# Exploring a minibinder's interface with FliW

The target was the flagellar assembly factor FliW from Bacillaceae: MKIQTQYFGEIDIHDDQRITFPTGIPGFQTETDFVLLNFDENPAFQLLQSITTAALAFVVINPFQFVTDYEIKLDEQLIKQLQIDEEADVLLLAFVTLNDALKSSTANLQAPIVVNQKRQLAKQFITHDSQYSTRELIFTTLSKAGEV

The starting binder was an 89-residue miniprotein: MKLSEVRFTRETFERNIYKNNSINVPYLPTYIYPEQYLAYIEYFLIYIEAKKTKSPEEKEKYLKKARKKLEKKIKKLFKKYEKYLKKLR

Computed backbone of the complex, before any changes:
Amino acid sequence: MKIQTQYFGEIDIHDDQRITFPTGIPGFQTETDFVLLNFDENPAFQLLQSITTAALAFVVINPFQFVTDYEIKLDEQLIKQLQIDEEADVLLLAFVTLNDALKSSTANLQAPIVVNQKRQLAKQFITHDSQYSTRELIFTTLSKAGEV
Amino acid sequence: MKLSEVRFTRETFERNIYKNNSINVPYLPTYIYPEQYLAYIEYFLIYIEAKKTKSPEEKEKYLKKARKKLEKKIKKLFKKYEKYLKKLR
Repeated sequence: MKIQTQYFGEIDIHDDQRITFPTGIPGFQTETDFVLLNFDENPAFQLLQSITTAALAFVVINPFQFVTDYEIKLDEQLIKQLQIDEEADVLLLAFVTLNDALKSSTANLQAPIVVNQKRQLAKQFITHDSQYSTRELIFTTLSKAGEV
Repeated sequence: MKLSEVRFTRETFERNIYKNNSINVPYLPTYIYPEQYLAYIEYFLIYIEAKKTKSPEEKEKYLKKARKKLEKKIKKLFKKYEKYLKKLR
């Protein structure tokens, strides 16, 4: 299918790339269908792009690749809503807020996006017992790798 | 074990990484991936600014130069990673 995007113009996507948020995203409840777009052919960088609204895209990360001790439990309601059958179905994403000083950019690690990759269903899930904030720094480890 | 009892951690992600490629999420070590991600964000911001502000001819040359800088930075980052792995052995 063809979709319109602000940054990449008209692109072709496959149905297996669709991610459906059955209840939308908080603040964007009418936006139910998204696709993860790679900026480049060999991407570390992804956008969660609305299929219906060309100007709507979110910068996202996988929190396990940024925060070594990140941990989450899913409740029974979420597991049922997303039809999760096994742990391998689960992909986590988190919304990023870019800062002018890019190293000060933050991610909402208190309310990650839980994706069932098999069923292509997702929801932003507010954790009840999170040790992380909605504005968690994500580039704090860069200087440590340079110091080795 | 019930799924509601599973603690989803980095180890959970890593043992299931071979199934995560359907959404095209890249896997890299946590000390490499943030630097790579930051480099791509910097390039992305250059890309969107050039799209707004430059003629087609100027945009092509500017982005090609910026792309070469990105690729050089990524190559250097992976060499650094290879050296780190050898020290652990």

The binder's second helix lay along a largely hydrophobic stretch of FliW that included Tyr7, Phe39, Phe45, Phe66, Leu102 and Phe139. Its opening loop and first helix reached another patch, around FliW's Ile72, Leu74 and Glu87.

All structures and binding effects described here were computed, and none was measured. A script chose each mutation and applied it to the working design, the best sequence up to that point.

## 1. Leu45Val

Leu45, in the binder's second helix, rested against FliW's Leu102. Replacing it with valine was predicted to impair binding, and leucine stayed. Valine still reached Leu102, but hydrogen bonds to FliW's Gln65 and Ala44 disappeared elsewhere, so the shorter side chain may have shifted how the binder sat.

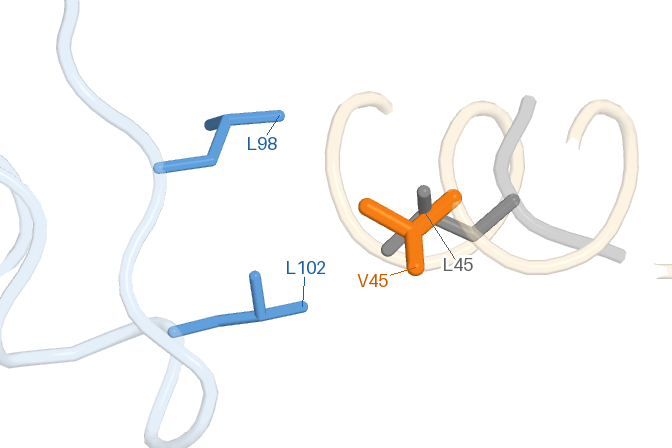
Leu45Val, with the old side chain in gray, the new one in orange, and FliW's Leu98 and Leu102 in blue. These views use one predicted model apiece and draw its polar contacts as dashes; the discussion ignores those that don't recur across predictions.

## 2. Tyr37Glu

On the same helix, Tyr37 nestled among FliW's Ala44, Phe45, Ile61, Phe66 and Phe139 and hydrogen-bonded to the backbone of Val60. With glutamate, predicted binding was far weaker. The binder could not be placed reliably, probably because a charge is costly to bury among nonpolar groups.

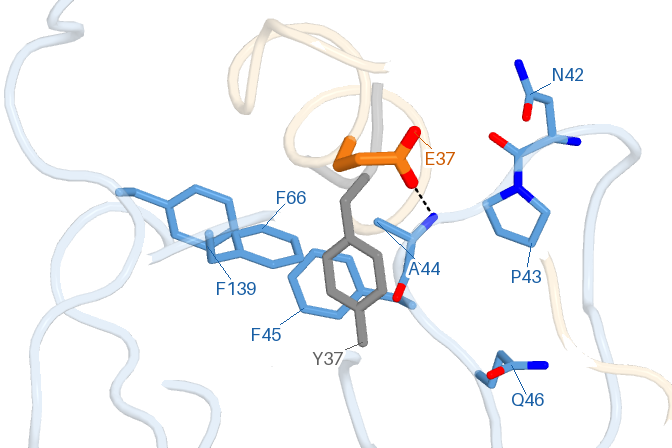
Tyr37Glu near FliW's Ala44, Phe45, Phe66 and Phe139.

## 3. Tyr40Trp

One turn along, the binder's Tyr40 touched FliW's Asp40, Ala44 and Phe45. Tryptophan was predicted to be tolerated, without a gain, so tyrosine remained. The larger ring lay along the target loop from Phe39 to Pro43, apparently trading one set of contacts for a comparable one.

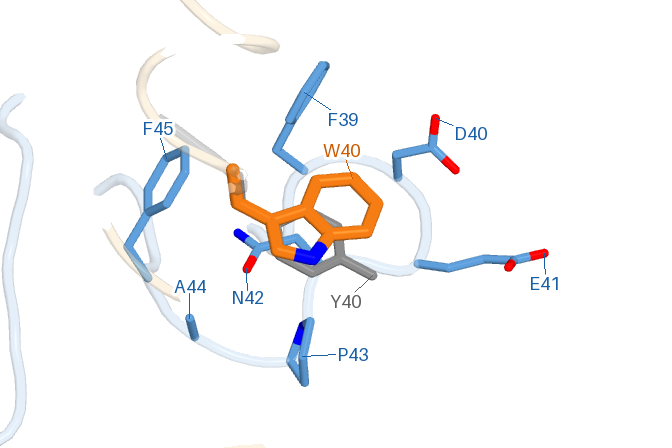
Tyr40Trp beside FliW residues Phe39 through Phe45.

## 4. Phe8Arg

Phe8, in the binder's opening loop, contacted FliW's Ile72, Leu74, Glu87 and Val90, and its backbone hydrogen-bonded to that of Ile72. Arginine came out far behind in the prediction, with no dependable placement. Despite the nearby glutamate, this mostly hydrophobic pocket likely suited a ring better than a positive charge.

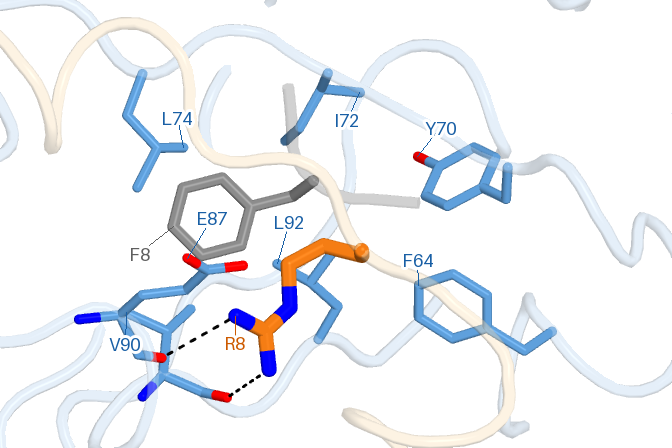
Phe8Arg among FliW's Phe64, Ile72, Leu74, Glu87 and Val90.

## 5. Leu45Ala

This mutation cut the binder's Leu45, the neighbor of FliW's Leu102, back to a methyl group. Predicted affinity decreased. Alanine only grazed Leu102, and the binder's Tyr33 lost contacts too. Together with the valine result, this suggested that leucine's reach helped seat the helix.

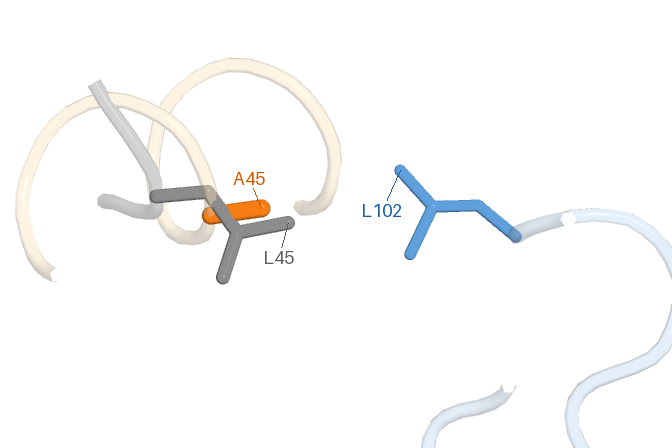
Leu45Ala opposite FliW's Leu102.

## 6. Phe8Lys

Lysine took the place of the binder ring that sat against FliW's Ile72, Leu74, Glu87 and Val90. The change was predicted to be severely damaging. No trustworthy bound arrangement emerged, and as with arginine, a charge in a greasy pocket was the likely cause.

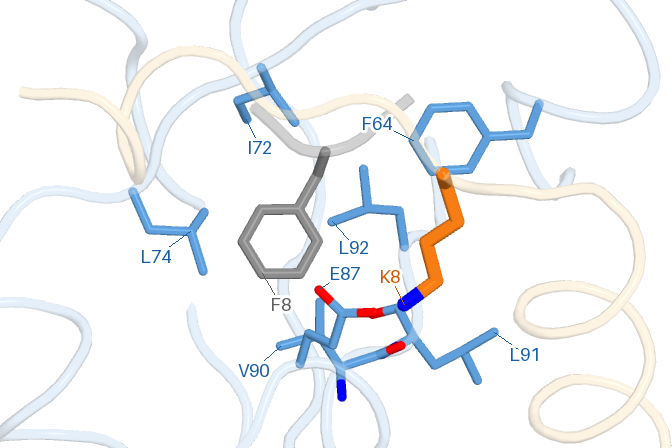
Phe8Lys laid onto the earlier design's pose, near FliW's Ile72, Leu74, Glu87 and Val90.

## 7. Lys19Ser

Lys19, in the binder's first helix, formed a salt bridge with FliW's Glu86 and touched Ala88. Serine left predicted binding about the same and was not adopted. It made no lasting contact with the target, which implied that the salt bridge had been worth little.

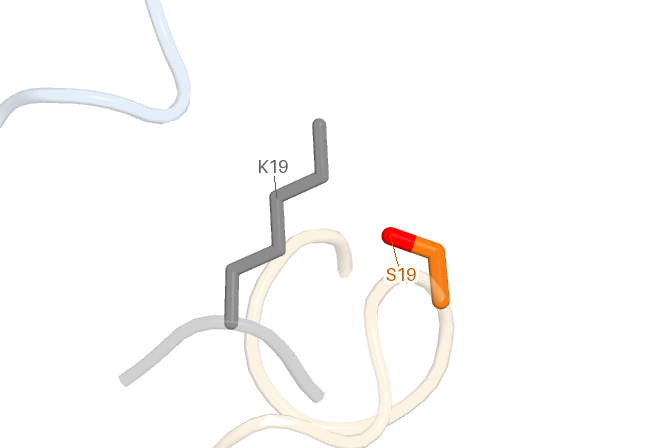
Lys19Ser, with the old binder laid onto the new pose and no FliW residue close enough to draw.

## 8. Phe44Met

From the binder's second helix, Phe44 reached into a cluster of FliW's Tyr7, Phe39, Phe45 and Leu47. Predicted affinity decreased sharply with methionine, and the binder's position became uncertain. Methionine is also hydrophobic, so the flat ring's shape and size probably mattered.

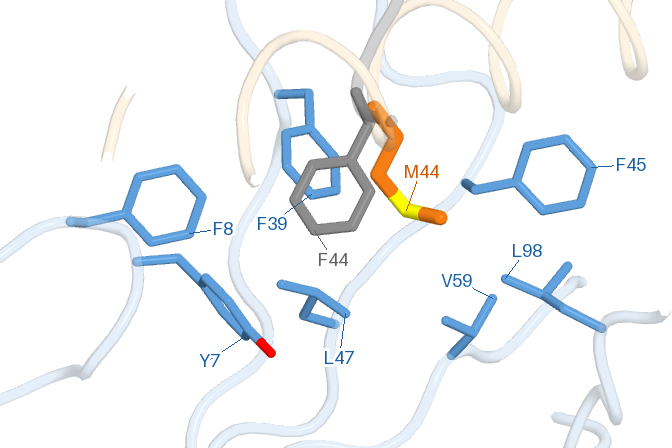
Phe44Met amid FliW's Tyr7, Phe39, Phe45 and Leu47.

## 9. Lys80Glu

Lys80, in the binder's third helix, just brushed FliW's Gly146. Reversing its charge was predicted to be neutral, and lysine was retained. Glutamate found no stable partner, as might be expected at the fringe of the interface.

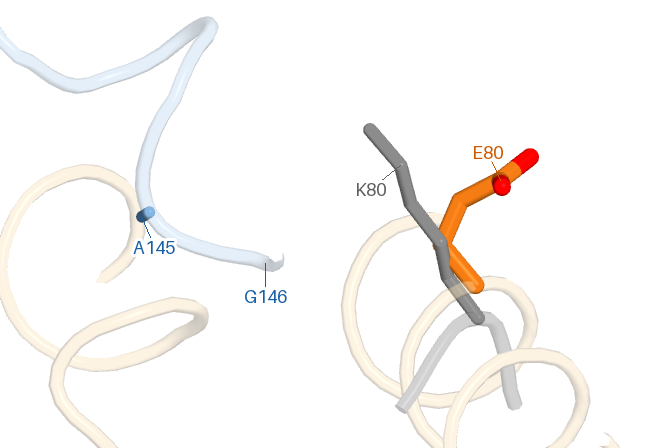
Lys80Glu near FliW's Ala145 and Gly146.

## 10. Glu35Ile

Glu35, in the binder's second helix, made only glancing contact with FliW's Leu142. Isoleucine was predicted to impair binding greatly, and the complex could not be modelled with confidence. So slight an original contact did not explain the loss.

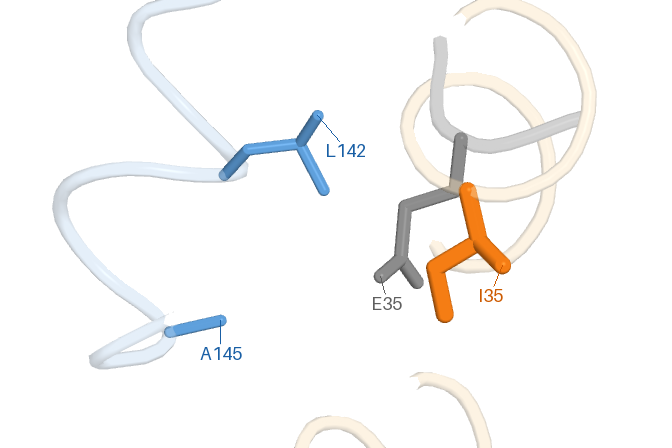
Glu35Ile beside FliW's Leu142 and Ala145.

## 11. Phe44Leu

Leucine replaced the binder's Phe44, which lay against FliW's Tyr7, Phe39, Phe45 and Leu47. Predicted binding was much weaker, with no well-defined placement. A branched aliphatic group seemed unable to reproduce the ring's fit among aromatic neighbors.

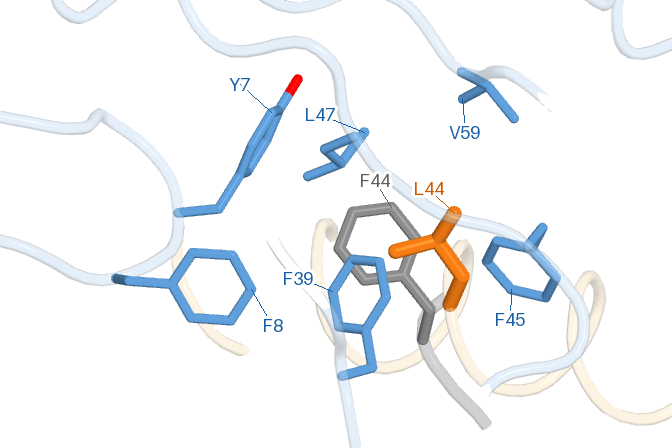
Phe44Leu with FliW's Tyr7, Phe39, Phe45 and Leu47.

## 12. Tyr43Ile

Next door on the binder, Tyr43 leaned on FliW's Phe39. The isoleucine design came out far behind in the prediction, leaving the starting sequence as the working design. The variant's bound position was unclear. Lost ring-to-ring packing may have contributed, though that contact alone hardly explained so large a drop.

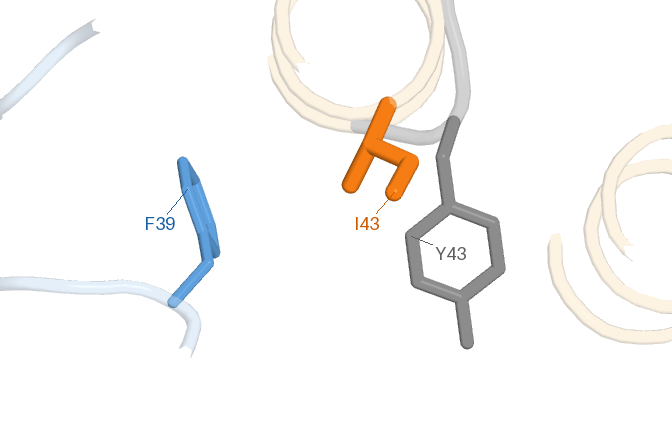
Tyr43Ile next to FliW's Phe39.

## 13. Pro34Gln

Pro34, early in the binder's second helix, touched FliW's Phe66 and Phe139. Glutamine was predicted to improve binding and entered the working design.

Gln34 kept both aromatic neighbors while hydrogen-bonding to the backbone of FliW's Phe66, Ile138, Thr140 and Thr141, and to those threonines' side chains. An amide can both donate and accept hydrogen bonds, which probably suited these loops and their available backbone groups. Removing a proline may also have steadied the helix.

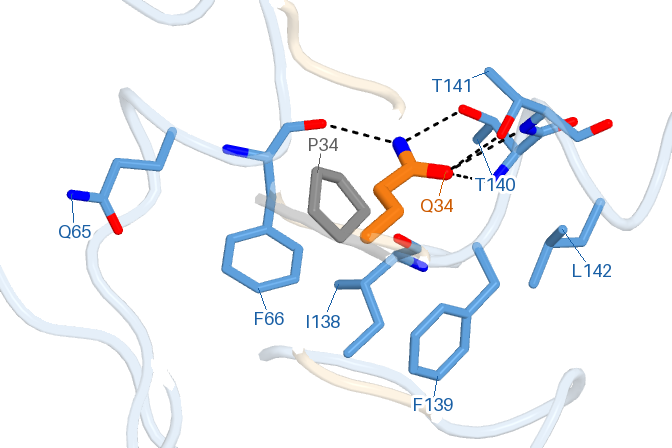
Pro34Gln with FliW's Phe66 and the stretch from Ile138 to Leu142.

## 14. Tyr31Trp

In the new working design, the binder's Tyr31, also on the second helix, rested on FliW's Thr141. Tryptophan left predicted affinity essentially unchanged and was not kept. It reached FliW's Ala145 as well, but extra contact with the target's tail appeared to add little.

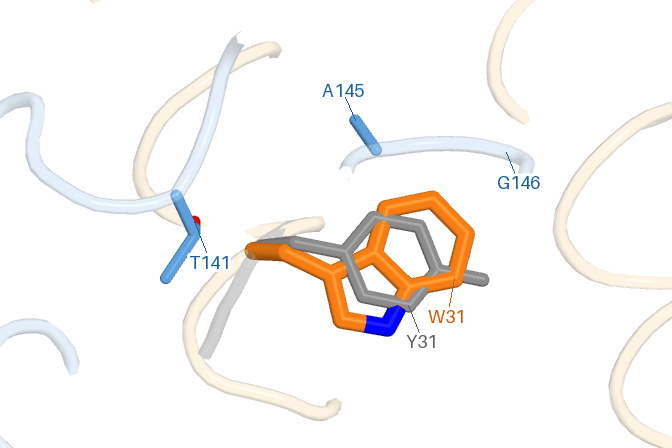
Tyr31Trp near FliW's Thr141, Ala145 and Gly146.

## 15. Phe8Glu

The binder's Phe8 still touched FliW's Leu74, Glu87 and Val90 and paired with the Ile72 backbone. Glutamate was predicted to be damaging. It preserved the backbone hydrogen bond, but sat among FliW's Phe64, Ile72, Leu74, Val90 and Leu92, close to Glu87. Burying a charge beside a like charge was the probable penalty.

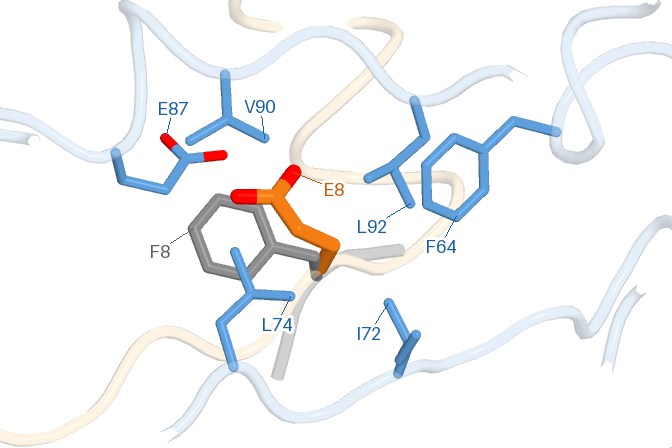
Phe8Glu among FliW's Phe64, Ile72, Leu74, Glu87, Val90 and Leu92.

## 16. Phe44Met with Gln34 present

The binder's Phe44 had kept its contacts with FliW's Tyr7, Phe39, Phe45 and Leu47. Methionine again came out behind in the prediction, though less drastically. This time the binder could be placed, and Met44 met Phe39 and Phe45 but missed Tyr7 and Leu47. Gln34 may have helped hold the binder despite an underfilled pocket.

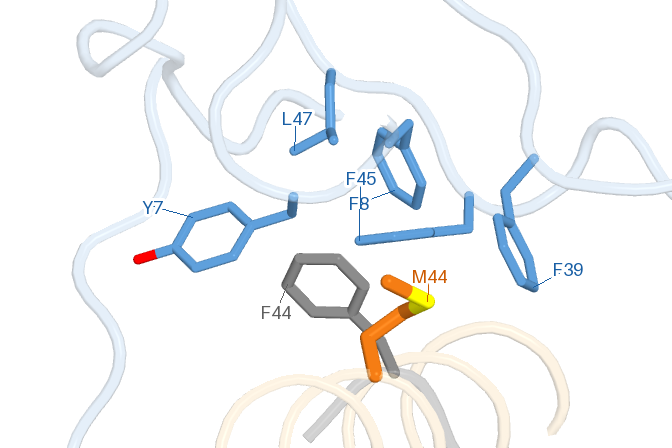
Phe44Met alongside FliW's Tyr7, Phe8, Phe39, Phe45 and Leu47.

## 17. Tyr37His

The binder's Tyr37 now sat against FliW's Phe45, Ile61, Phe66, Ile138 and Phe139. With histidine, predicted binding was weaker. Most of those neighbors remained, so the smaller, more polar ring was presumably a poorer match for the hydrophobic pocket.

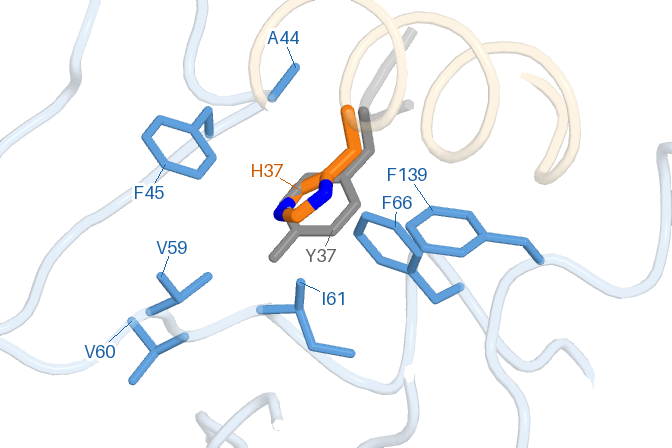
Tyr37His among FliW's Phe45, Ile61, Phe66 and Phe139.

## 18. Asn16Ile

Asn16, in the binder's first helix, lay against FliW's Glu87 and Ala88. Isoleucine was predicted to be advantageous and joined Gln34 in the working design.

Ile16 touched the same residues, while the binder's Phe13 gained contact with FliW's Val90, and the binder's Tyr27 with FliW's Phe64 and Gln65. Asparagine had no hydrogen bond to the target in the previous working design, so a nonpolar group may have packed better at little cost.

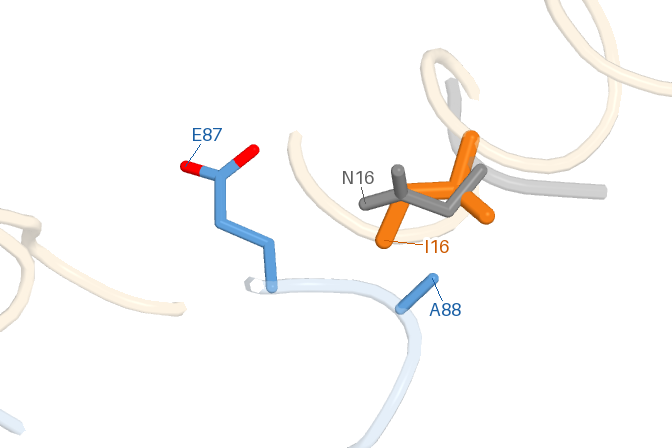
Asn16Ile facing FliW's Glu87 and Ala88.

## 19. Phe44Leu with Ile16 and Gln34 present

Leucine was retried at the binder's Phe44, still surrounded by FliW's Tyr7, Phe39, Phe45 and Leu47. Predicted affinity decreased steeply, and phenylalanine stayed. Leu44 touched only FliW's Phe8 and Phe45, suggesting that gains elsewhere could not replace the ring's fit.

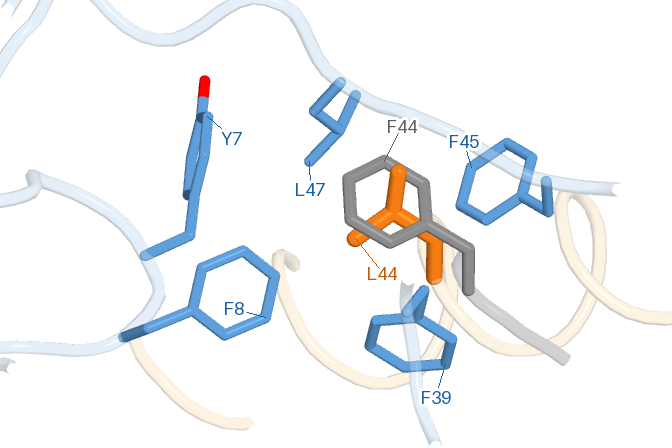
Phe44Leu beside FliW's Tyr7, Phe8, Phe39, Phe45 and Leu47.

## The resulting binder

The best design was number 18, which combined Pro34Gln and Asn16Ile. It came out far ahead of the start in the prediction, with a confidently modelled interface.

Its sequence was: MKLSEVRFTRETFERIIYKNNSINVPYLPTYIYQEQYLAYIEYFLIYIEAKKTKSPEEKEKYLKKARKKLEKKIKKLFKKYEKYLKKLR

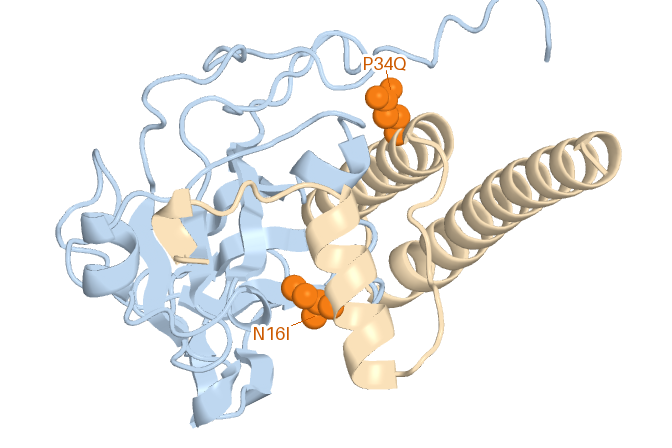
The final complex, with FliW in pale blue, the binder in pale orange, and the Asn16Ile and Pro34Gln side chains as orange spheres.

## What FliW wants from a binder

The predictions favored aromatic anchors in FliW's hydrophobic pockets: binder Phe8 against target Leu74 and Val90, binder Tyr37 among target Phe45, Phe66 and Phe139, and binder Phe44 among target Tyr7, Phe39, Phe45 and Leu47. They also preferred tyrosine to isoleucine at binder position 43, and leucine to shorter side chains at 45.

Around those anchors, they favored glutamine at binder position 34, hydrogen-bonding to FliW's loops, and nonpolar isoleucine at 16. The substitutions tried at 19, 31, 40 and 80 made little predicted difference.

The predictions argued against either charge at binder position 8, glutamate or histidine at 37, and methionine or leucine at 44. They also disfavored isoleucine at 35, a reminder that a residue with little target contact is not always free to change.